# Side-chain replacements in a nanobody directed at a DUF6888 protein

The target is a DUF6888 domain-containing protein from Cyanophyceae.

Target sequence: MSSPIYPTPAQEARCVLLCMNLTRMYVPIYLVRLDERNRNIILLAGEEIEICISEDGEWGYIESTTSPTRG

Starting nanobody, numbered sequentially like the target: QVQLQESGGGLVQAGGSLRLSCAASGTRLSLFTTGWYRQAPGKEREFVATIDLLGGTNYADSVKGRFTISRDNAKNTVYLQMNSLKPEDTAVYYCAVLRGGSFGGRPEYFYWGQGTQVTVSS

The two are predicted to dock like this:
């Protein structure tokens, strides 16, 4: 029997801070989930904001297949 | 339509200061990582500074302690305060907005401004 995977304290702190800042700017949060394959939190907000939070609490934007991209 | 307009470049003597501005329309800069890159003639564009959604900043080693990035969310504008300028800082400075890229790696900037020339004379 495997143990459930939970966010790390660093991920929890980062996620709360990101969500608070986004909603303060009137950007709705659509999804917050833990991807158990890699223990990343995926945060979807607003029209095209997709953020990944790694288990050490580092974070960044992930590329959306529906968004314009440039080199 | 996202548009980025840099301003504030010019000619300055070594040791002097300049403040660059990047005003945006078509996007809210506060939602993204925004930064400055520069390009001297015959060289590749290089990283200078970034500021992220949470206000975290990052700087190239060559400018740490001399340059400061900041943002005014109400004006949808990002700034680069450049102090103690050196001739090596001469370049076209570009504003950029990150929309994608993997965390922990090199950010990929989605939109670029047209650049503003900074020239530092000795």

Every structure and binding outcome here comes from prediction, and none has been measured.

1. Four replacements in the binder, L to V at position 31, S to H at 102, F to K at 103 and Y to R at 109, are predicted to weaken binding. In CDR1, the shorter V31 still meets target M25, I49 and Y61 but no longer reaches V27. In CDR3, F103 lies across target C52, S54 and E58 to G60, whereas K103 only grazes E58. The pose shifts and contacts form elsewhere: H102 meets target C52, R109 makes a salt bridge with E63, and binder L53 reaches L18. These may not repay the lost nonpolar surface, although no single replacement can be blamed. The starting design remains the parent sequence.

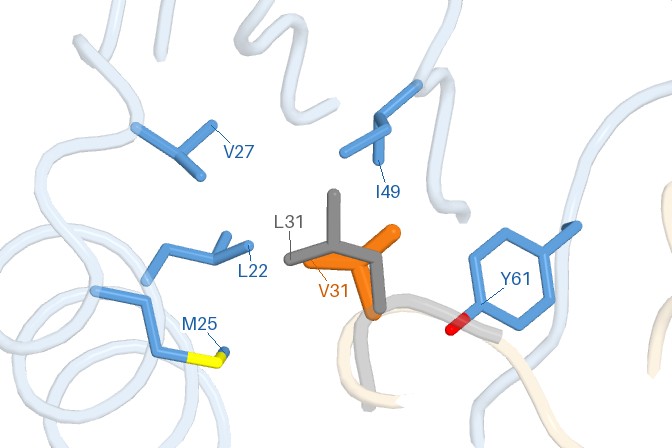
L to V at binder position 31 near target M25, V27, I49 and Y61, with the old side chain gray, the new one orange and target residues blue. Only one of the repeated predictions is pictured each time, with dashes for its possible hydrogen bonds; the text goes by what most predictions agree on, which may be fewer bonds.

2. For R to K at position 99, F to W at 103 and E to Q at 108, the computed outcome against the parent sequence is a wash. All three lie in CDR3 and are chemically conservative. K99 preserves the salt bridge to target E48. W103 still covers target C52, S54 and G60, though not E58 or W59. Q108 removes a negative charge from beside target E63 but forms no lasting contact. The effects may be small or may cancel, and the parent sequence is retained.

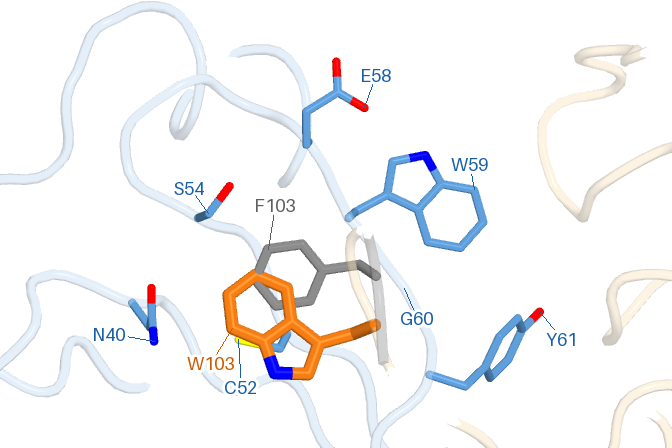
F to W at binder position 103, with target C52, S54 and E58 to Y61.

3. The mutant with S to G at position 30 is expected to bind more tightly than the parent sequence. This CDR1 residue only brushes target M25, both before and after, so the contacts do not explain the gain. Glycine allows backbone angles that other residues disfavor, which might help the loop settle. G30 is carried forward in the new parent sequence.

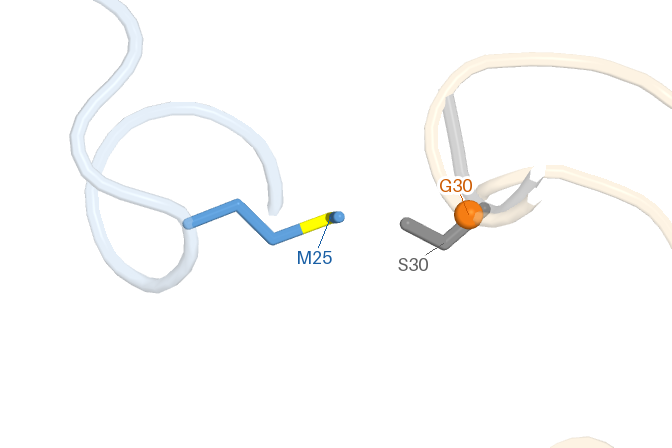
S to G at binder position 30, beside target M25.

4. Three CDR3 replacements, G to A at position 100, F to W at 103 and P to Y at 107, weaken predicted binding. W103 gives up target S54, keeps C52 and W59, and adds E58, G60 and a backbone hydrogen bond with W59. A100, like the glycine before it, makes only glancing contacts. Y107 skims target Y61 and E63, where proline had no steady partner. The contacts offer no clear cause, though removing a proline could loosen the loop. The parent sequence is unchanged.

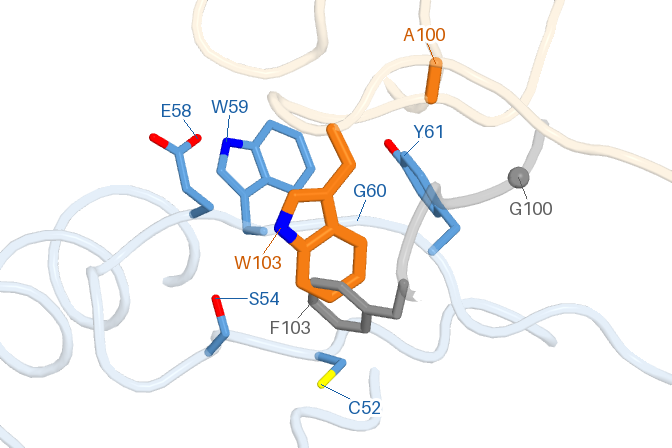
F to W at binder position 103 and G to A at 100 near target C52, S54 and E58 to Y61, with the earlier binder overlaid on the new pose.

5. With L to Y at position 53, the predicted outcome is a large loss. In the parent sequence, this CDR2 leucine rests against L22 in a target helix. With tyrosine, no reliable arrangement of the complex emerges, so there are no new contacts to compare. A reasonable inference is that a long, rigid ring with a polar tip does not fit a site suited to leucine. L53 stays.

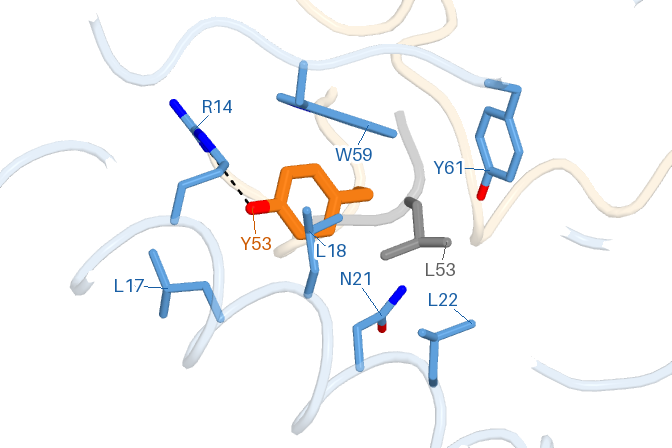
L to Y at binder position 53, with target L18, N21, L22, W59 and their neighbors.

6. The mutant carrying G to Q at position 30, G to Y at 100 and G to E at 101 is expected to bind less tightly than the parent sequence. The pose shifts, and binder Q30 and L53 both settle against target M25. The large ring of Y100 only skims target Y61 and I62, while E101 loses the glycine's faint contact with Y61. Replacing three glycines may restrict the loops, and the added negative charge may suit a target bearing E48 and E63 poorly. None of the replacements is kept.

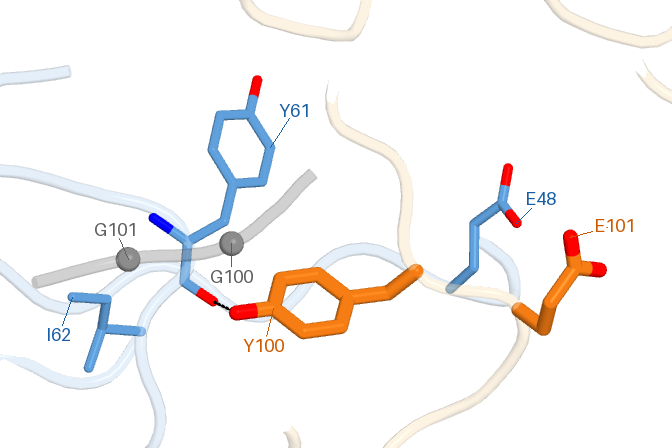
G to E at binder position 101 and G to Y at 100 near target E48, Y61 and I62, with the earlier binder overlaid on the new pose.

7. Four replacements, F to Y at position 32, G to T at 56, F to W at 103 and R to G at 106, are predicted to strengthen binding. In CDR1, Y32 keeps the ring contact with target Y61, adds I49, and gains a hydroxyl that can account for a new hydrogen bond to E48. W103 leaves target W59 but spans C52, S54, E58, G60 and I62, and its backbone pairs with that of Y61. T56 in CDR2 makes no steady contact, G106 grazes target E63, and binder P107 now rests against E63. The two aromatic residues are plausible contributors, but W103 brought no gain in its earlier combinations, so credit belongs to the set. All four enter the parent sequence.

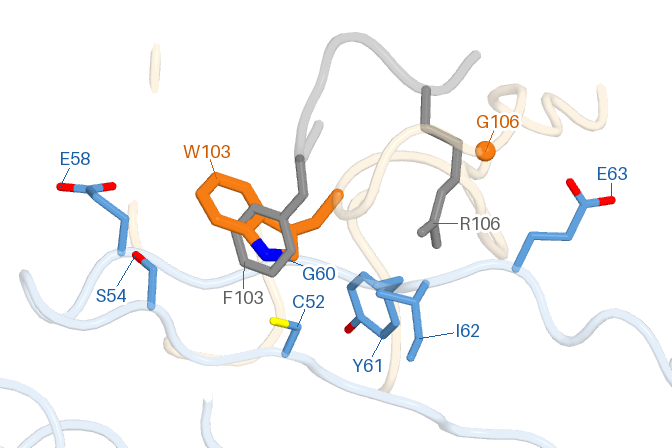
F to W at binder position 103 and R to G at 106, with target C52, S54, E58 and G60 to E63.

8. For G to I at position 30, G to T at 101 and Y to W at 109, the modelled outcome is a large loss. Binder I30 and L53 gain contact with target M25, and T101 hydrogen-bonds to the backbone of target Y61. In exchange, binder R28 stops leaning on M25, and W103 loses both E58 and its backbone bond to Y61. W109 also drops the tyrosine's contact and hydrogen bond with target E63. The new contacts seem to displace existing ones, though this does not clearly explain so steep a fall. The parent sequence stands.

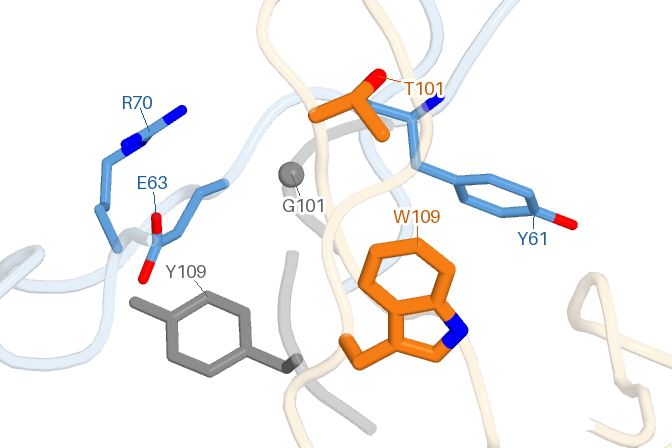
G to T at binder position 101 and Y to W at 109, with target Y61, E63 and R70.

9. The mutant with L to F at position 54, R to F at 99, G to V at 101 and G to Y at 104 is expected to bind far less tightly than the parent sequence. It has no dependable modelled pose, so only the old contacts can guide us. L54 in CDR2 nestles among target L17, L18, N21 and W59, where a ring may be too large. R99 forms a salt bridge with target E48, which phenylalanine cannot do. The two glycines contribute little direct contact but may give CDR3 room to bend. The set is discarded.

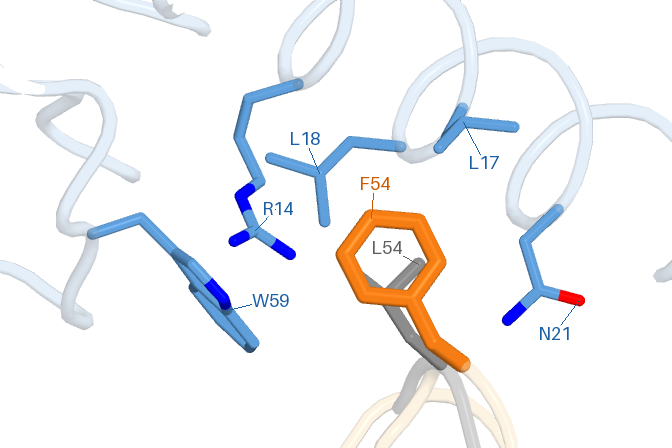
L to F at binder position 54, with target R14, L17, L18, N21 and W59.

10. A single CDR3 replacement, P to Y at position 107, weakens predicted binding. Proline sits against target E63, while the larger tyrosine hardly reaches it. The same replacement was part of the loss in round 4, when proline had no steady contact, so its value may lie more in shaping the loop than in touching the target. P107 is retained.

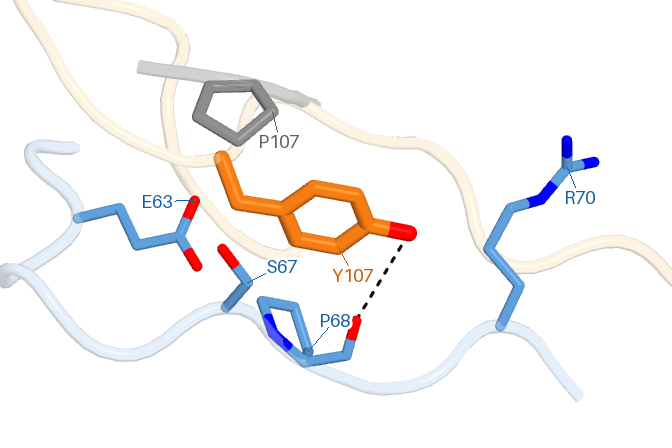
P to Y at binder position 107, with target E63, S67, P68 and R70.

11. With T to W at position 33, L to I at 53, S to W at 102 and G to M at 104, the computed outcome is a large loss. The complex cannot be placed with confidence. In the parent sequence, T33 grazes target Y61, S102 hydrogen-bonds to its backbone, and G104 has no steady partner. Enlarging all three could crowd the approach to the target strand. Isoleucine, which branches closer to the backbone than leucine, could also alter the fit against target L22. The causes cannot be separated, and nothing is carried forward.

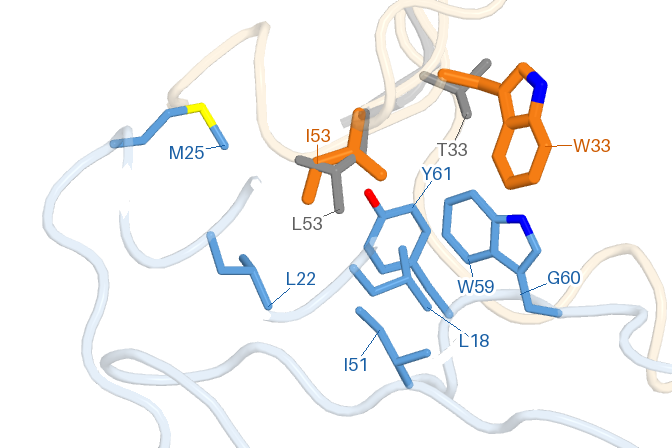
L to I at binder position 53 and T to W at 33, with target L18, L22, M25, I51 and W59 to Y61.

12. The mutant carrying L to H at position 31, Y to Q at 32, E to M at 108 and Y to I at 109 is expected to bind much less tightly than the parent sequence. Its placement on the target is uncertain. Binder L31 and Y32 together cover a largely hydrophobic patch of target M25, V27, I49 and Y61, which the more polar histidine and glutamine probably suit less well. E108 has no steady contact to lose, but I109 lacks the hydroxyl that could bond to target E63. The parent sequence is kept.

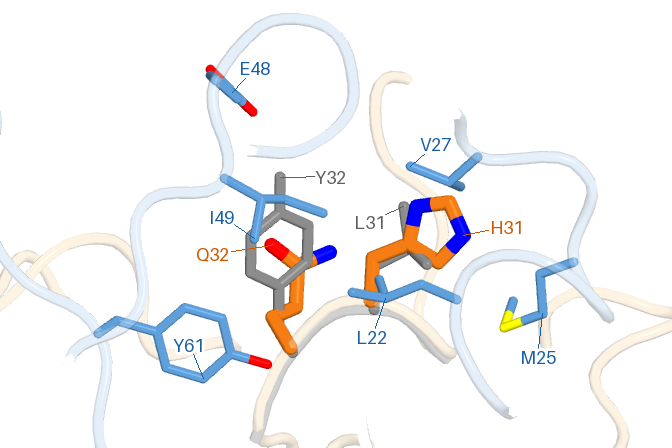
L to H at binder position 31 and Y to Q at 32 near target M25, V27, E48, I49 and Y61, with the variant overlaid on the earlier design's pose.

13. Three replacements, G to L at position 30, Y to I at 32 and W to F at 103, are predicted to weaken binding sharply. No trustworthy pose is found. I32 removes the ring that lies against target I49 and Y61, along with the hydroxyl available to E48, and L30 undoes the glycine favored in round 3. F103 covered the target strands in earlier designs, so it is a less obvious culprit, though its role in this setting is not isolated. All three are dropped.

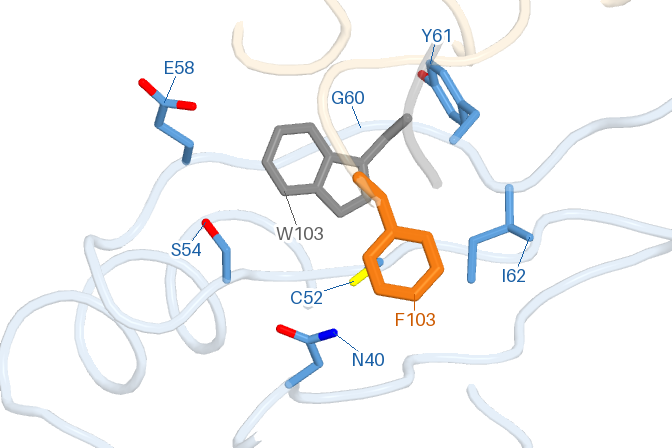
W to F at binder position 103, with target C52, S54, E58, G60, Y61 and I62.

14. For L to T at position 98, the predicted outcome is essentially no change. Neither residue at this CDR3 position makes steady contact with the target. Elsewhere, binder S102 loses its backbone-to-backbone bond with target Y61, and P107 loses contact with E63. That these go at no apparent cost suggests that neither is essential. The parent sequence keeps L98.

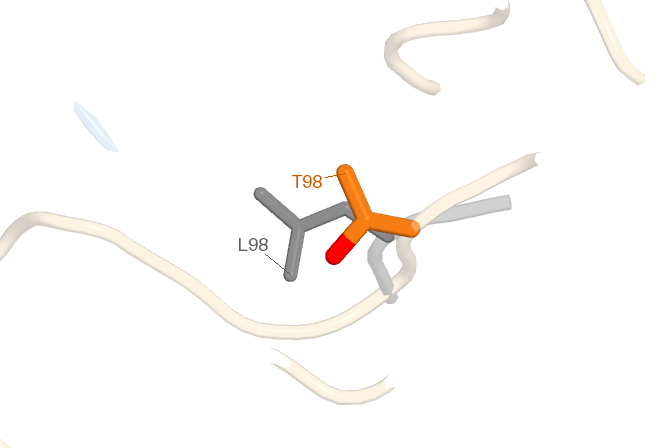
L to T at binder position 98, with no target residue near enough to be drawn.

15. The mutant with G to I at position 30, L to Y at 53, R to I at 99 and P to L at 107 is expected to bind far less tightly than the parent sequence. The prediction does not settle on a credible complex. Y53 alone had that effect in round 5 and may suffice here. In addition, I99 cannot pair with the charge of target E48, and the glycine and proline that may shape CDR1 and CDR3 are both gone. The parent sequence does not change.

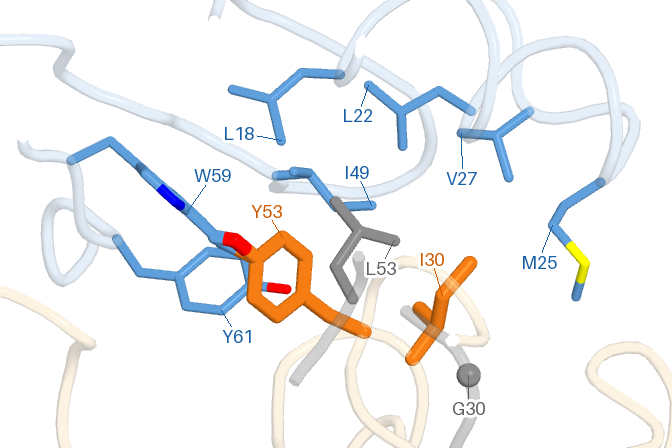
L to Y at binder position 53 and G to I at 30, with target L22, M25, V27, W59 and their neighbors.

16. Three CDR3 replacements, G to A at position 100, E to P at 108 and Y to P at 109, strengthen predicted binding. A100 only brushes target W59 and Y61, neither proline makes a steady contact, and the bond from Y109 to target E63 disappears. The rest of the loop rearranges its contacts. Binder S102 trades backbone pairing with target Y61 for pairing with W59 and adds a hydrogen bond to E58. W103 lets go of S54 and the Y61 backbone, while R99 now leans on Y61. The replacements may stiffen CDR3 in a shape that fits the target strand, but A100 was also part of the loss in round 4, and none is tested alone. All three are carried forward.

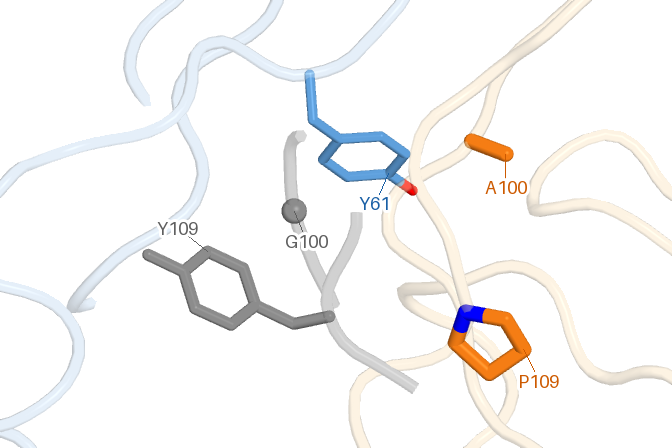
Y to P at binder position 109 and G to A at 100 near target Y61, with the earlier binder overlaid on the new pose.

The best design combines the replacements from rounds 3, 7 and 16: G30, Y32, T56, A100, W103, G106, P108 and P109. It is predicted to bind far better than the starting nanobody, and its interface is modelled with confidence.

Final sequence: QVQLQESGGGLVQAGGSLRLSCAASGTRLGLYTTGWYRQAPGKEREFVATIDLLGTTNYADSVKGRFTISRDNAKNTVYLQMNSLKPEDTAVYYCAVLRAGSWGGGPPPFYWGQGTQVTVSS

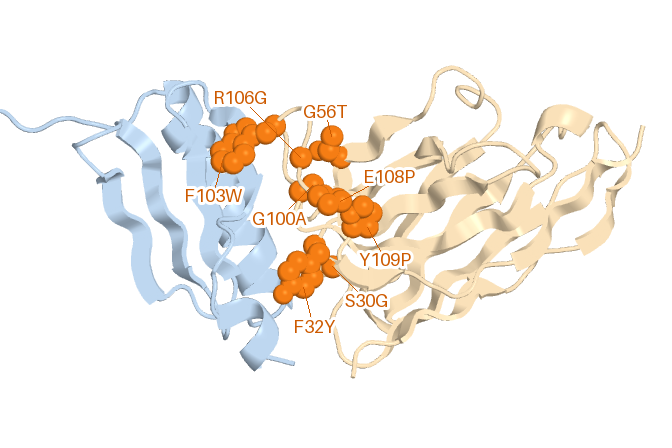
The whole final complex, with the target pale blue, the binder pale orange and side chains that differ from the start as orange spheres.

Against this target, the predictions favor compact hydrophobic side chains on the helical side of the site. Binder L53 meets target N21 and L22, and L54 meets L17, L18, N21 and W59, with D52 also against W59. In CDR1, L31 covers target M25, V27 and I49 and bonds through its backbone to Y61, while R28 holds M25. Target E48 and Y61 are served by a tyrosine at binder position 32 and a positive residue at 99, where lysine also keeps the salt bridge.

Along the target strand, the predictions favor a small polar residue at binder position 102 and an aromatic one at 103. In the final design, both pair with the backbone of target W59, S102 bonds to E58, and W103 covers C52 and E58 to G60. Residues with little direct contact also appear to matter, notably glycine at 30 and a proline-rich stretch from 107 to 109, whereas a bond to target E63 seems dispensable.

The clearest replacements to avoid are tyrosine at binder positions 53 and 107, each unfavorable by itself. On the weaker evidence of combined replacements, the predictions also disfavor larger residues at 30, polar ones at 31, loss of the ring at 32 or 103, loss of the charge at 99, and added bulk at 54 or at 100 to 102 and 104.